Scientist: The target is a bacterial four helix bundle protein.

Target sequence: MESKKYRHPQIFADVLVLYKQYFQAHSNLPKLFRVTIGSEILSELSSLMRLITLANFKKENSEDWKEAISCLKDIRSRVELLKSYFFVAWEMKLISHGFYADVSNRIESISKQAARWEAWIRKQLTNNKHRS

Starting nanobody: QVQLQESGGGLVQPGGSLRLSCAASGSLSSFSVMGWYRQAPGKQRELVAAITSSGSTGYADSVKGRFTISRDNAKNTVYLQMNSLKPEDTAVYYCTAISKYVAKQYWGQGTQVTVSS

Every structure and outcome we discuss is predicted by computer, not measured.

The first candidate has glutamine in place of Gly58 in the nanobody's CDR2, numbering sequentially along each chain. How does it fare?

Colleague: It underperforms the starting design in silico by a wide margin. Gly58 lightly brushes the target's Leu32, Val35 and Thr36, and with glutamine there is no reliable prediction of the complex. Glycine has no side chain, so it probably lets the nanobody lie closer to this helix than glutamine allows. The starting design remains the parent, the design we build on.

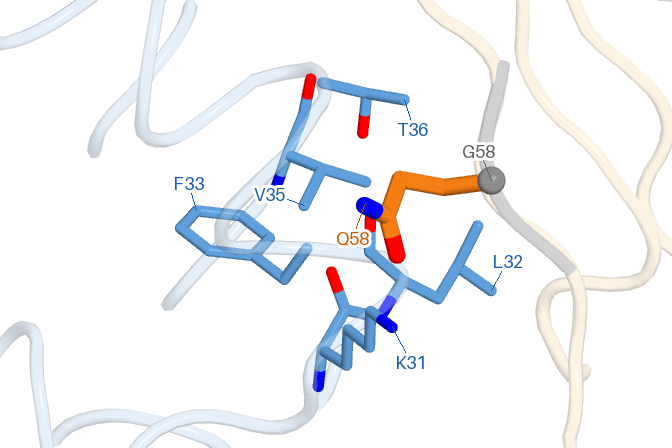
Glutamine (orange) in place of Gly58 (gray), laid onto the parent's pose, with target residues Lys31, Leu32, Phe33, Val35 and Thr36 in blue. The close-ups each come from a single predicted structure, whose polar contacts are dashed; the description keeps to bonds found in a majority of the models.

Scientist: What about serine in place of Thr57, next door?

Colleague: That outperforms the parent in silico and is carried forward. Both residues only graze the target's Val35 and Thr36, but the nanobody's Ser56 gains a hydrogen bond to the backbone of Val35. Removing threonine's methyl group may let the loop settle into a shape that supports this bond.

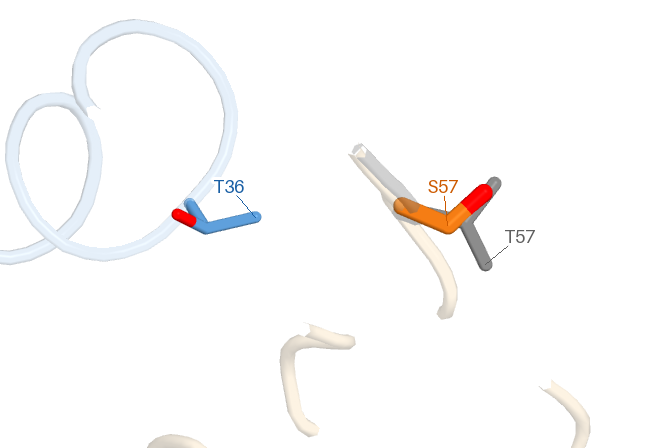
Serine in place of Thr57, beside the target's Thr36.

Scientist: And serine in place of Lys100, in CDR3?

Colleague: The candidate greatly underperforms in silico, so lysine stays. Lys100 makes light contact with the target's Ser77 and Leu81, and serine does so with Glu40 and Leu81. Such faint contacts do not explain the size of the loss, although lysine's long hydrocarbon stem may be a better neighbor for leucine.

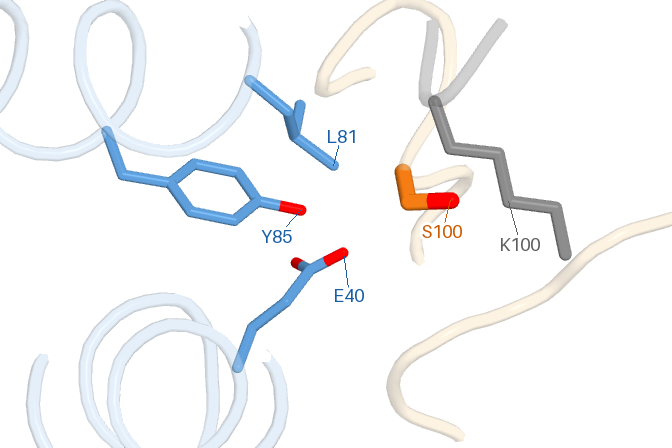
Serine in place of Lys100, with target residues Glu40, Leu81 and Tyr85.

Scientist: Further along CDR3, what does glycine in place of Gln105 do?

Colleague: In silico it underperforms badly and is dropped. Gln105 skims the target's Val88 and Glu91, while glycine makes no consistent contact. Elsewhere, the nanobody's Tyr37 now rests against the target's Met92, its Ile98 meets Val88, and its Lys104 forms a backbone hydrogen bond to Ser84. However, its Ser56 loses the bond to Val35. A more flexible loop may shift the whole fit, and the added contacts do not make a better design.

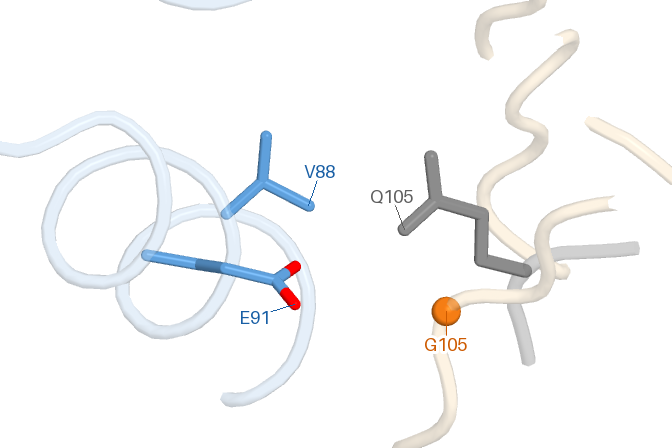
Glycine in place of Gln105, with target residues Val88 and Glu91.

Scientist: How about leucine in place of Ser99, also in CDR3?

Colleague: It underperforms the parent heavily in silico. Ser99 has only a glancing contact with the target's Leu81, and the leucine candidate cannot be placed on the target with confidence. Pairing leucines sounds attractive, but the loop may need a small or polar residue here to hold its shape. Serine is kept.

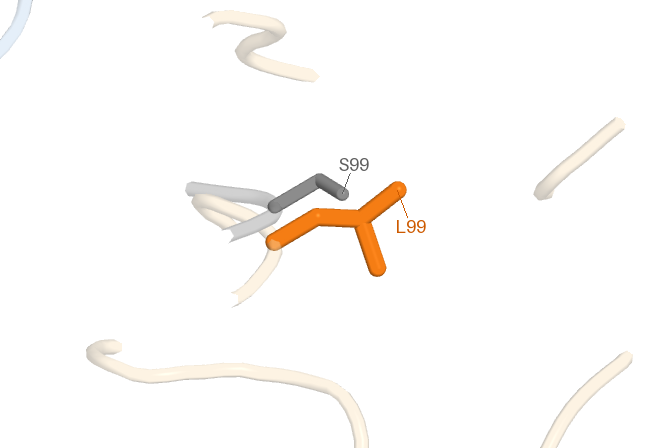
Leucine in place of Ser99, with no target residue near enough to be drawn.

Scientist: Back in CDR2, what happens with asparagine in place of Gly58?

Colleague: This too underperforms sharply in silico. Glycine's light contacts with the target's Leu32, Val35 and Thr36 give way to an uncertain binding arrangement. Asparagine is shorter than glutamine, yet neither is tolerated, which suggests there is little room for a side chain. Gly58 stays.

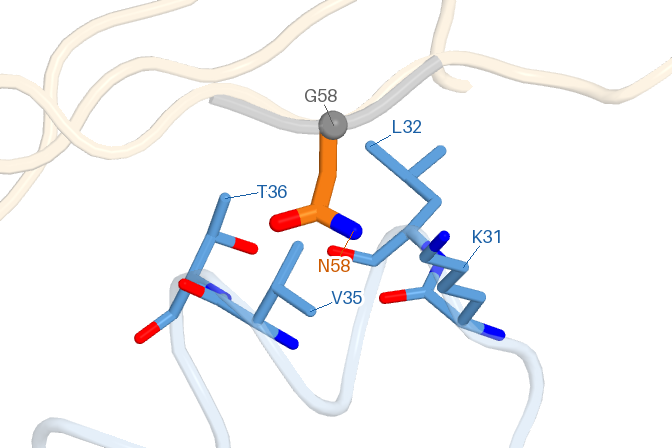
Asparagine in place of Gly58, laid onto the parent's pose, with target residues Lys31, Leu32, Val35 and Thr36.

Scientist: What about isoleucine in place of Val33, in CDR1?

Colleague: It underperforms by a large margin in silico, so the parent keeps valine. Val33 nestles against the target's Ile37, a natural hydrophobic pairing. Isoleucine retains that contact and also presses on the target's Thr36 and Glu40. My inference is that the extra carbon crowds a site valine already fills, bringing nonpolar bulk against polar and charged neighbors.

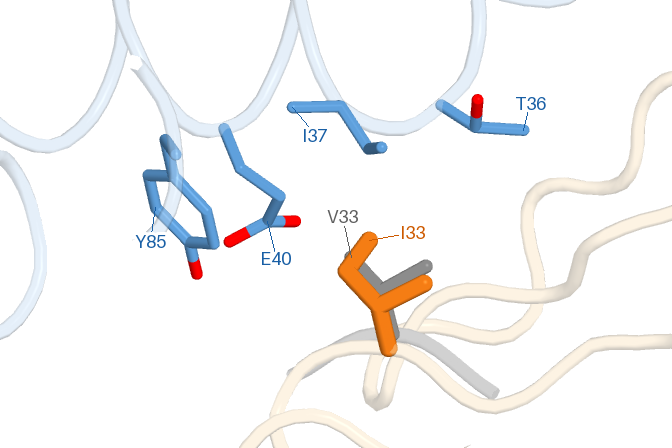
Isoleucine in place of Val33, with target residues Thr36, Ile37, Glu40 and Tyr85.

Scientist: And tyrosine in place of Ile98, in CDR3?

Colleague: The parent far outperforms it in silico and stays as it is. Ile98 lies against the target's Tyr85, giving that ring a compact hydrophobic partner. With tyrosine, no dependable complex emerges. Two aromatic rings can stack, but this site may lack the space or geometry for it.

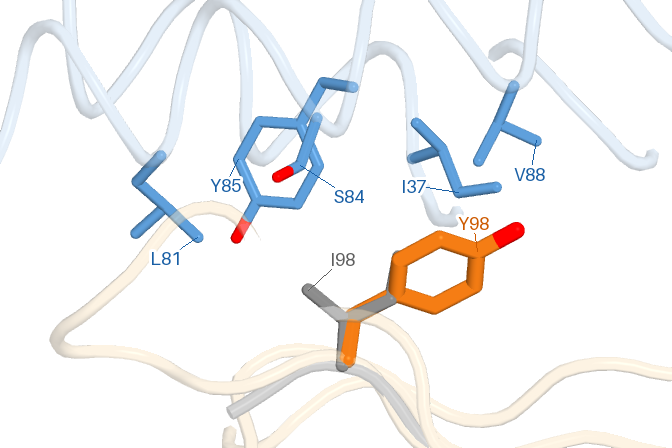
Tyrosine in place of Ile98, laid onto the parent's pose, with target residues Ile37, Leu81, Ser84, Tyr85 and Val88.

Scientist: How does tyrosine in place of Ser56, in CDR2, compare?

Colleague: It underperforms severely in silico and is set aside. Ser56 hydrogen-bonds to the backbone of the target's Val35, whereas the tyrosine candidate has no well-defined placement. Both side chains carry a hydroxyl, but tyrosine holds it at the far end of a rigid ring, probably too far out to make the same bond.

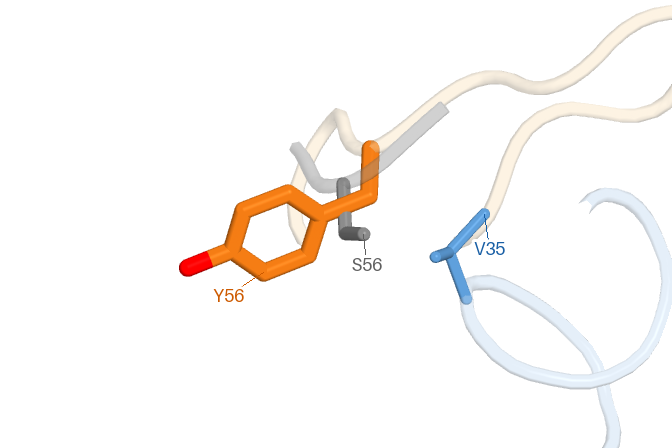
Tyrosine in place of Ser56, near the target's Val35.

Scientist: In the same loop, what about arginine in place of Thr52?

Colleague: In silico, that candidate greatly underperforms. Thr52 sits snugly against the target's Thr36, and arginine leaves the nanobody's position unresolved. The target's Glu40 might look like a partner for a positive charge, but a long side chain likely disrupts the close fit between the threonines. Thr52 is retained.

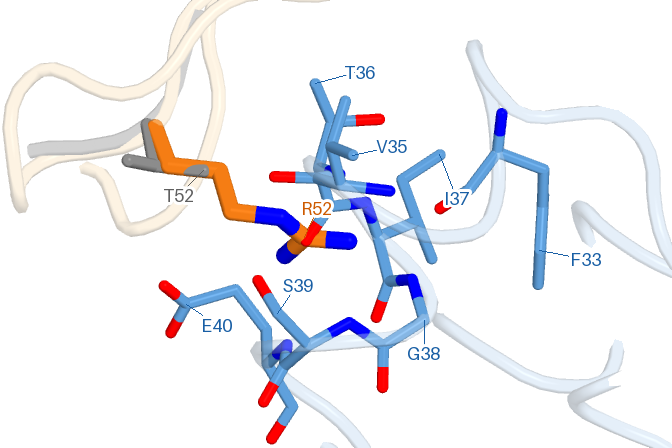
Arginine in place of Thr52, laid onto the parent's pose, with target residues including Val35, Thr36, Ile37 and Glu40.

Scientist: What comes of methionine in place of Ala103, in CDR3?

Colleague: It underperforms by a long way in silico, so alanine stays. Ala103 tucks against the target's Glu80 and Leu81 and makes a backbone hydrogen bond to Ser84. Methionine yields no trustworthy model of the complex. A longer side chain could push the loop away from the helix, costing both the packing and the bond.

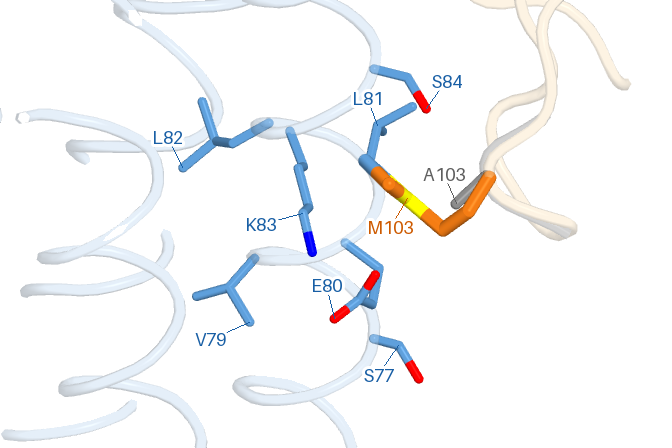
Methionine in place of Ala103, with target residues including Ser77, Glu80, Leu81 and Ser84.

Scientist: And arginine in place of Ser57, in CDR2?

Colleague: It underperforms the parent in silico, plainly though not drastically. Like serine, arginine only brushes the target's Val35 and Thr36, so the contacts do not explain the difference. This position seems more forgiving of bulk than its neighbors, but serine is kept.

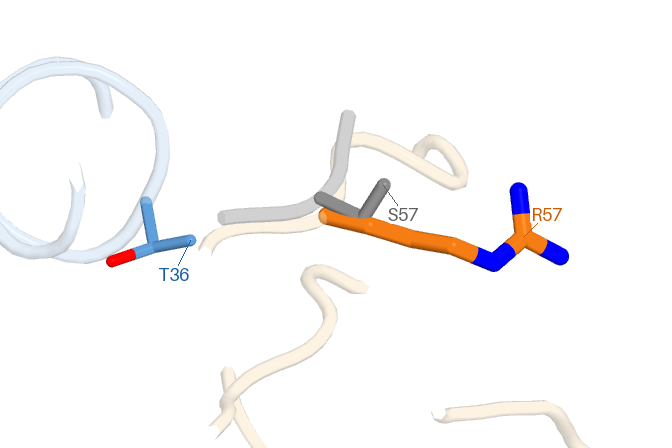
Arginine in place of Ser57, beside the target's Thr36.

Scientist: How about leucine in place of Ser32, in CDR1?

Colleague: That substitution underperforms strongly in silico and is discarded. Ser32 forms a hydrogen bond with the target's Tyr85, and with leucine the prediction settles on no convincing arrangement. Leucine has no hydroxyl and is larger, so lost bonding, crowding or both could be responsible.

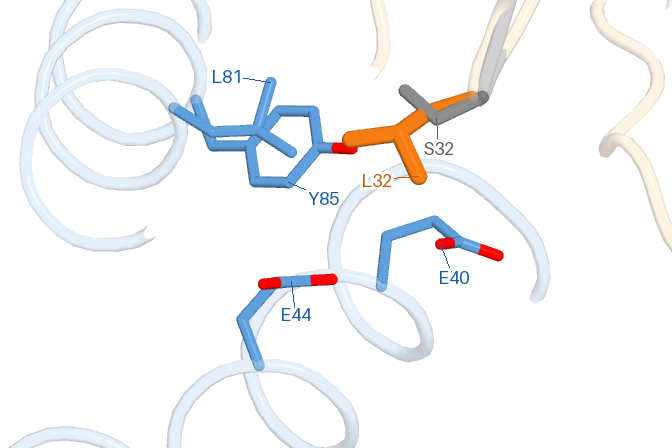
Leucine in place of Ser32, laid onto the parent's pose, with target residues Glu40, Glu44, Leu81 and Tyr85.

Scientist: Returning to CDR3, what about serine in place of Ile98?

Colleague: It also underperforms heavily in silico. Where isoleucine leans on the target's Tyr85, serine offers little hydrophobic surface, and the candidate cannot be positioned reliably. Taken with the tyrosine result, this suggests the site needs a medium-sized nonpolar side chain. Ile98 remains.

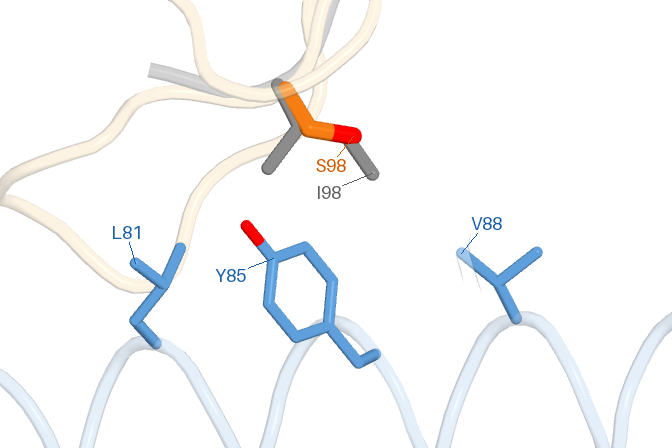
Serine in place of Ile98, laid onto the parent's pose, with target residues Leu81, Tyr85 and Val88.

Scientist: What does histidine in place of Lys104 do in that loop?

Colleague: The candidate underperforms by a wide margin in silico, and lysine stays. Lys104 just grazes the target's Ser84, while histidine makes a backbone hydrogen bond to it. The nanobody's Ile98 also gains contact with the target's Ile37, but its Ala103 no longer fits against Leu81. The loop seems to shift, perhaps giving up packing that matters more than what it gains.

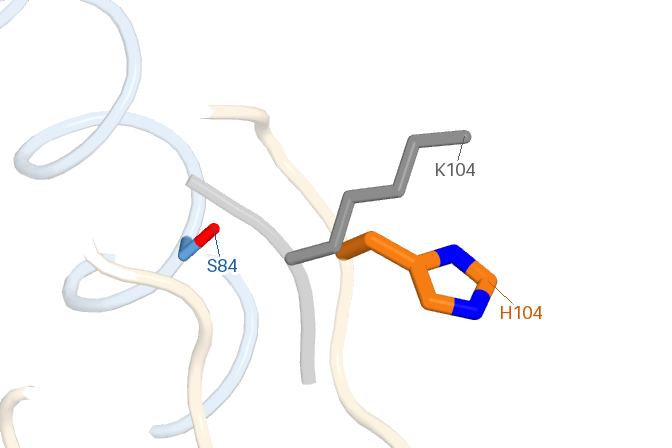
Histidine in place of Lys104, near the target's Ser84.

Scientist: And leucine in place of Ala103, just before it?

Colleague: In silico it underperforms severely, leaving the parent unchanged. Alanine's close fit with the target's Glu80, Leu81 and Ser84 is replaced by a complex too uncertain to interpret. Flexible methionine and branched leucine both do poorly here, which points to size as the problem.

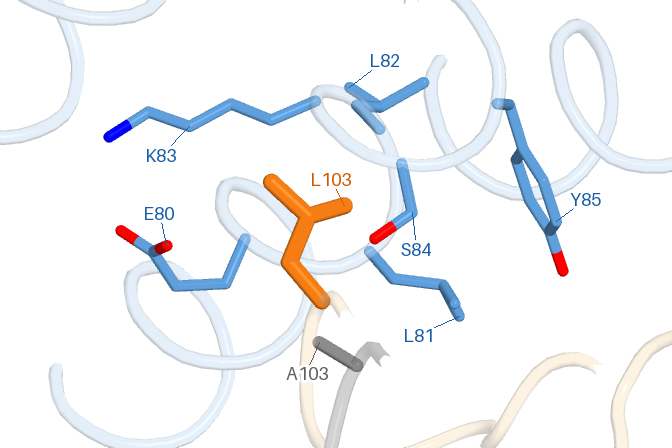
Leucine in place of Ala103, laid onto the parent's pose, with target residues including Glu80, Leu81, Ser84 and Tyr85.

Scientist: How does valine in place of Tyr101, also in CDR3, fare?

Colleague: It outperforms the parent in silico and is kept. Tyr101 makes only slight contact with the target's Ser77, and valine has no persistent contact with the target, so direct interactions do not explain the gain. A smaller, beta-branched residue might favor a suitable loop shape, but that is conjecture.

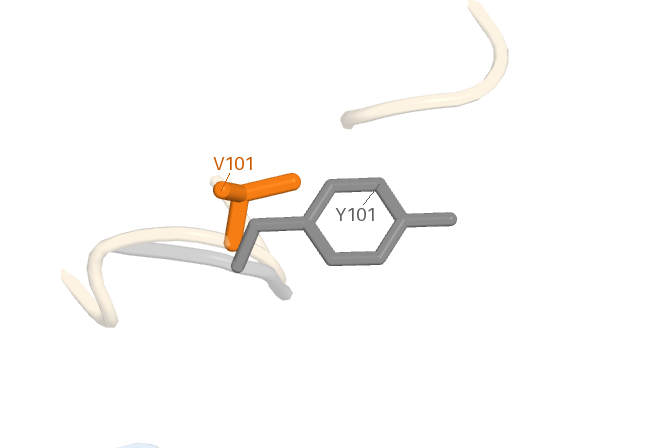
Valine in place of Tyr101, with no target residue near enough to be drawn.

Scientist: Which design is best overall?

Colleague: The one with serine in place of Thr57 and valine in place of Tyr101. It outperforms the starting design in silico, and its interface is predicted with moderate confidence.

Its sequence is: QVQLQESGGGLVQPGGSLRLSCAASGSLSSFSVMGWYRQAPGKQRELVAAITSSGSSGYADSVKGRFTISRDNAKNTVYLQMNSLKPEDTAVYYCTAISKVVAKQYWGQGTQVTVSS

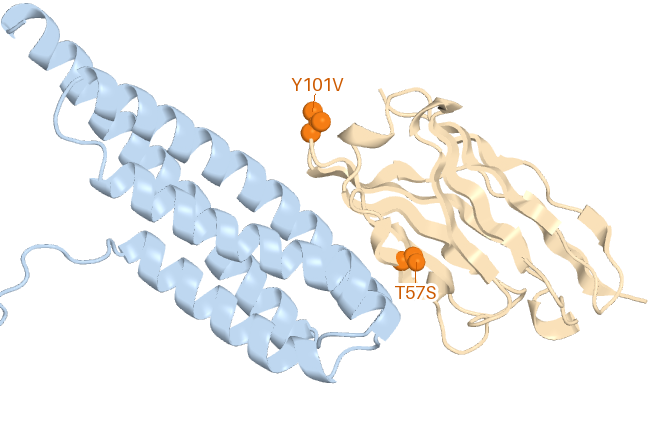
The final complex, with the target in pale blue, the nanobody in pale orange, and its substituted Ser57 and Val101 side chains as orange spheres.

Scientist: So what does this target want from a binder?

Colleague: The predictions favor compact side chains lying close against its helices. Along the target's stretch from Leu32 to Ile37, the nanobody's Val33 meets Ile37, its Ala50 and Thr52 rest on Thr36, and its small, polar Ser56 bonds to the backbone of Val35. Serine at nanobody position 57 and glycine at 58 do best among the residues tried there.

Along the target's stretch from Glu80 to Tyr85, the predictions favor giving Tyr85 both a small hydrogen-bonding partner, Ser32, and a medium-sized hydrophobic one, Ile98. The nanobody's tiny Ala103 fits against the target's Glu80 and Leu81 with a backbone bond to Ser84, and in the final model its Lys100 also lies against Leu81.

The framework contributes in that model too. Its hydrophobic Leu47 contacts the target's Leu32 and Met92, its Gln44 meets Lys93, and its positive Arg45 forms a salt bridge with Glu91. Its Lys64 sits near the like-charged Lys31 of the target, a possible liability, but no candidate tests these framework positions.

The predictions disfavor added bulk at nanobody positions 32, 33, 52, 56, 58, 99 and 103, tyrosine or serine at 98, and the replacements tried for Lys100, Lys104 and Gln105, however light their contacts look. The gains they favor come from smaller side chains at positions 57 and 101, on the fringe of the interface, with the central contacts left intact.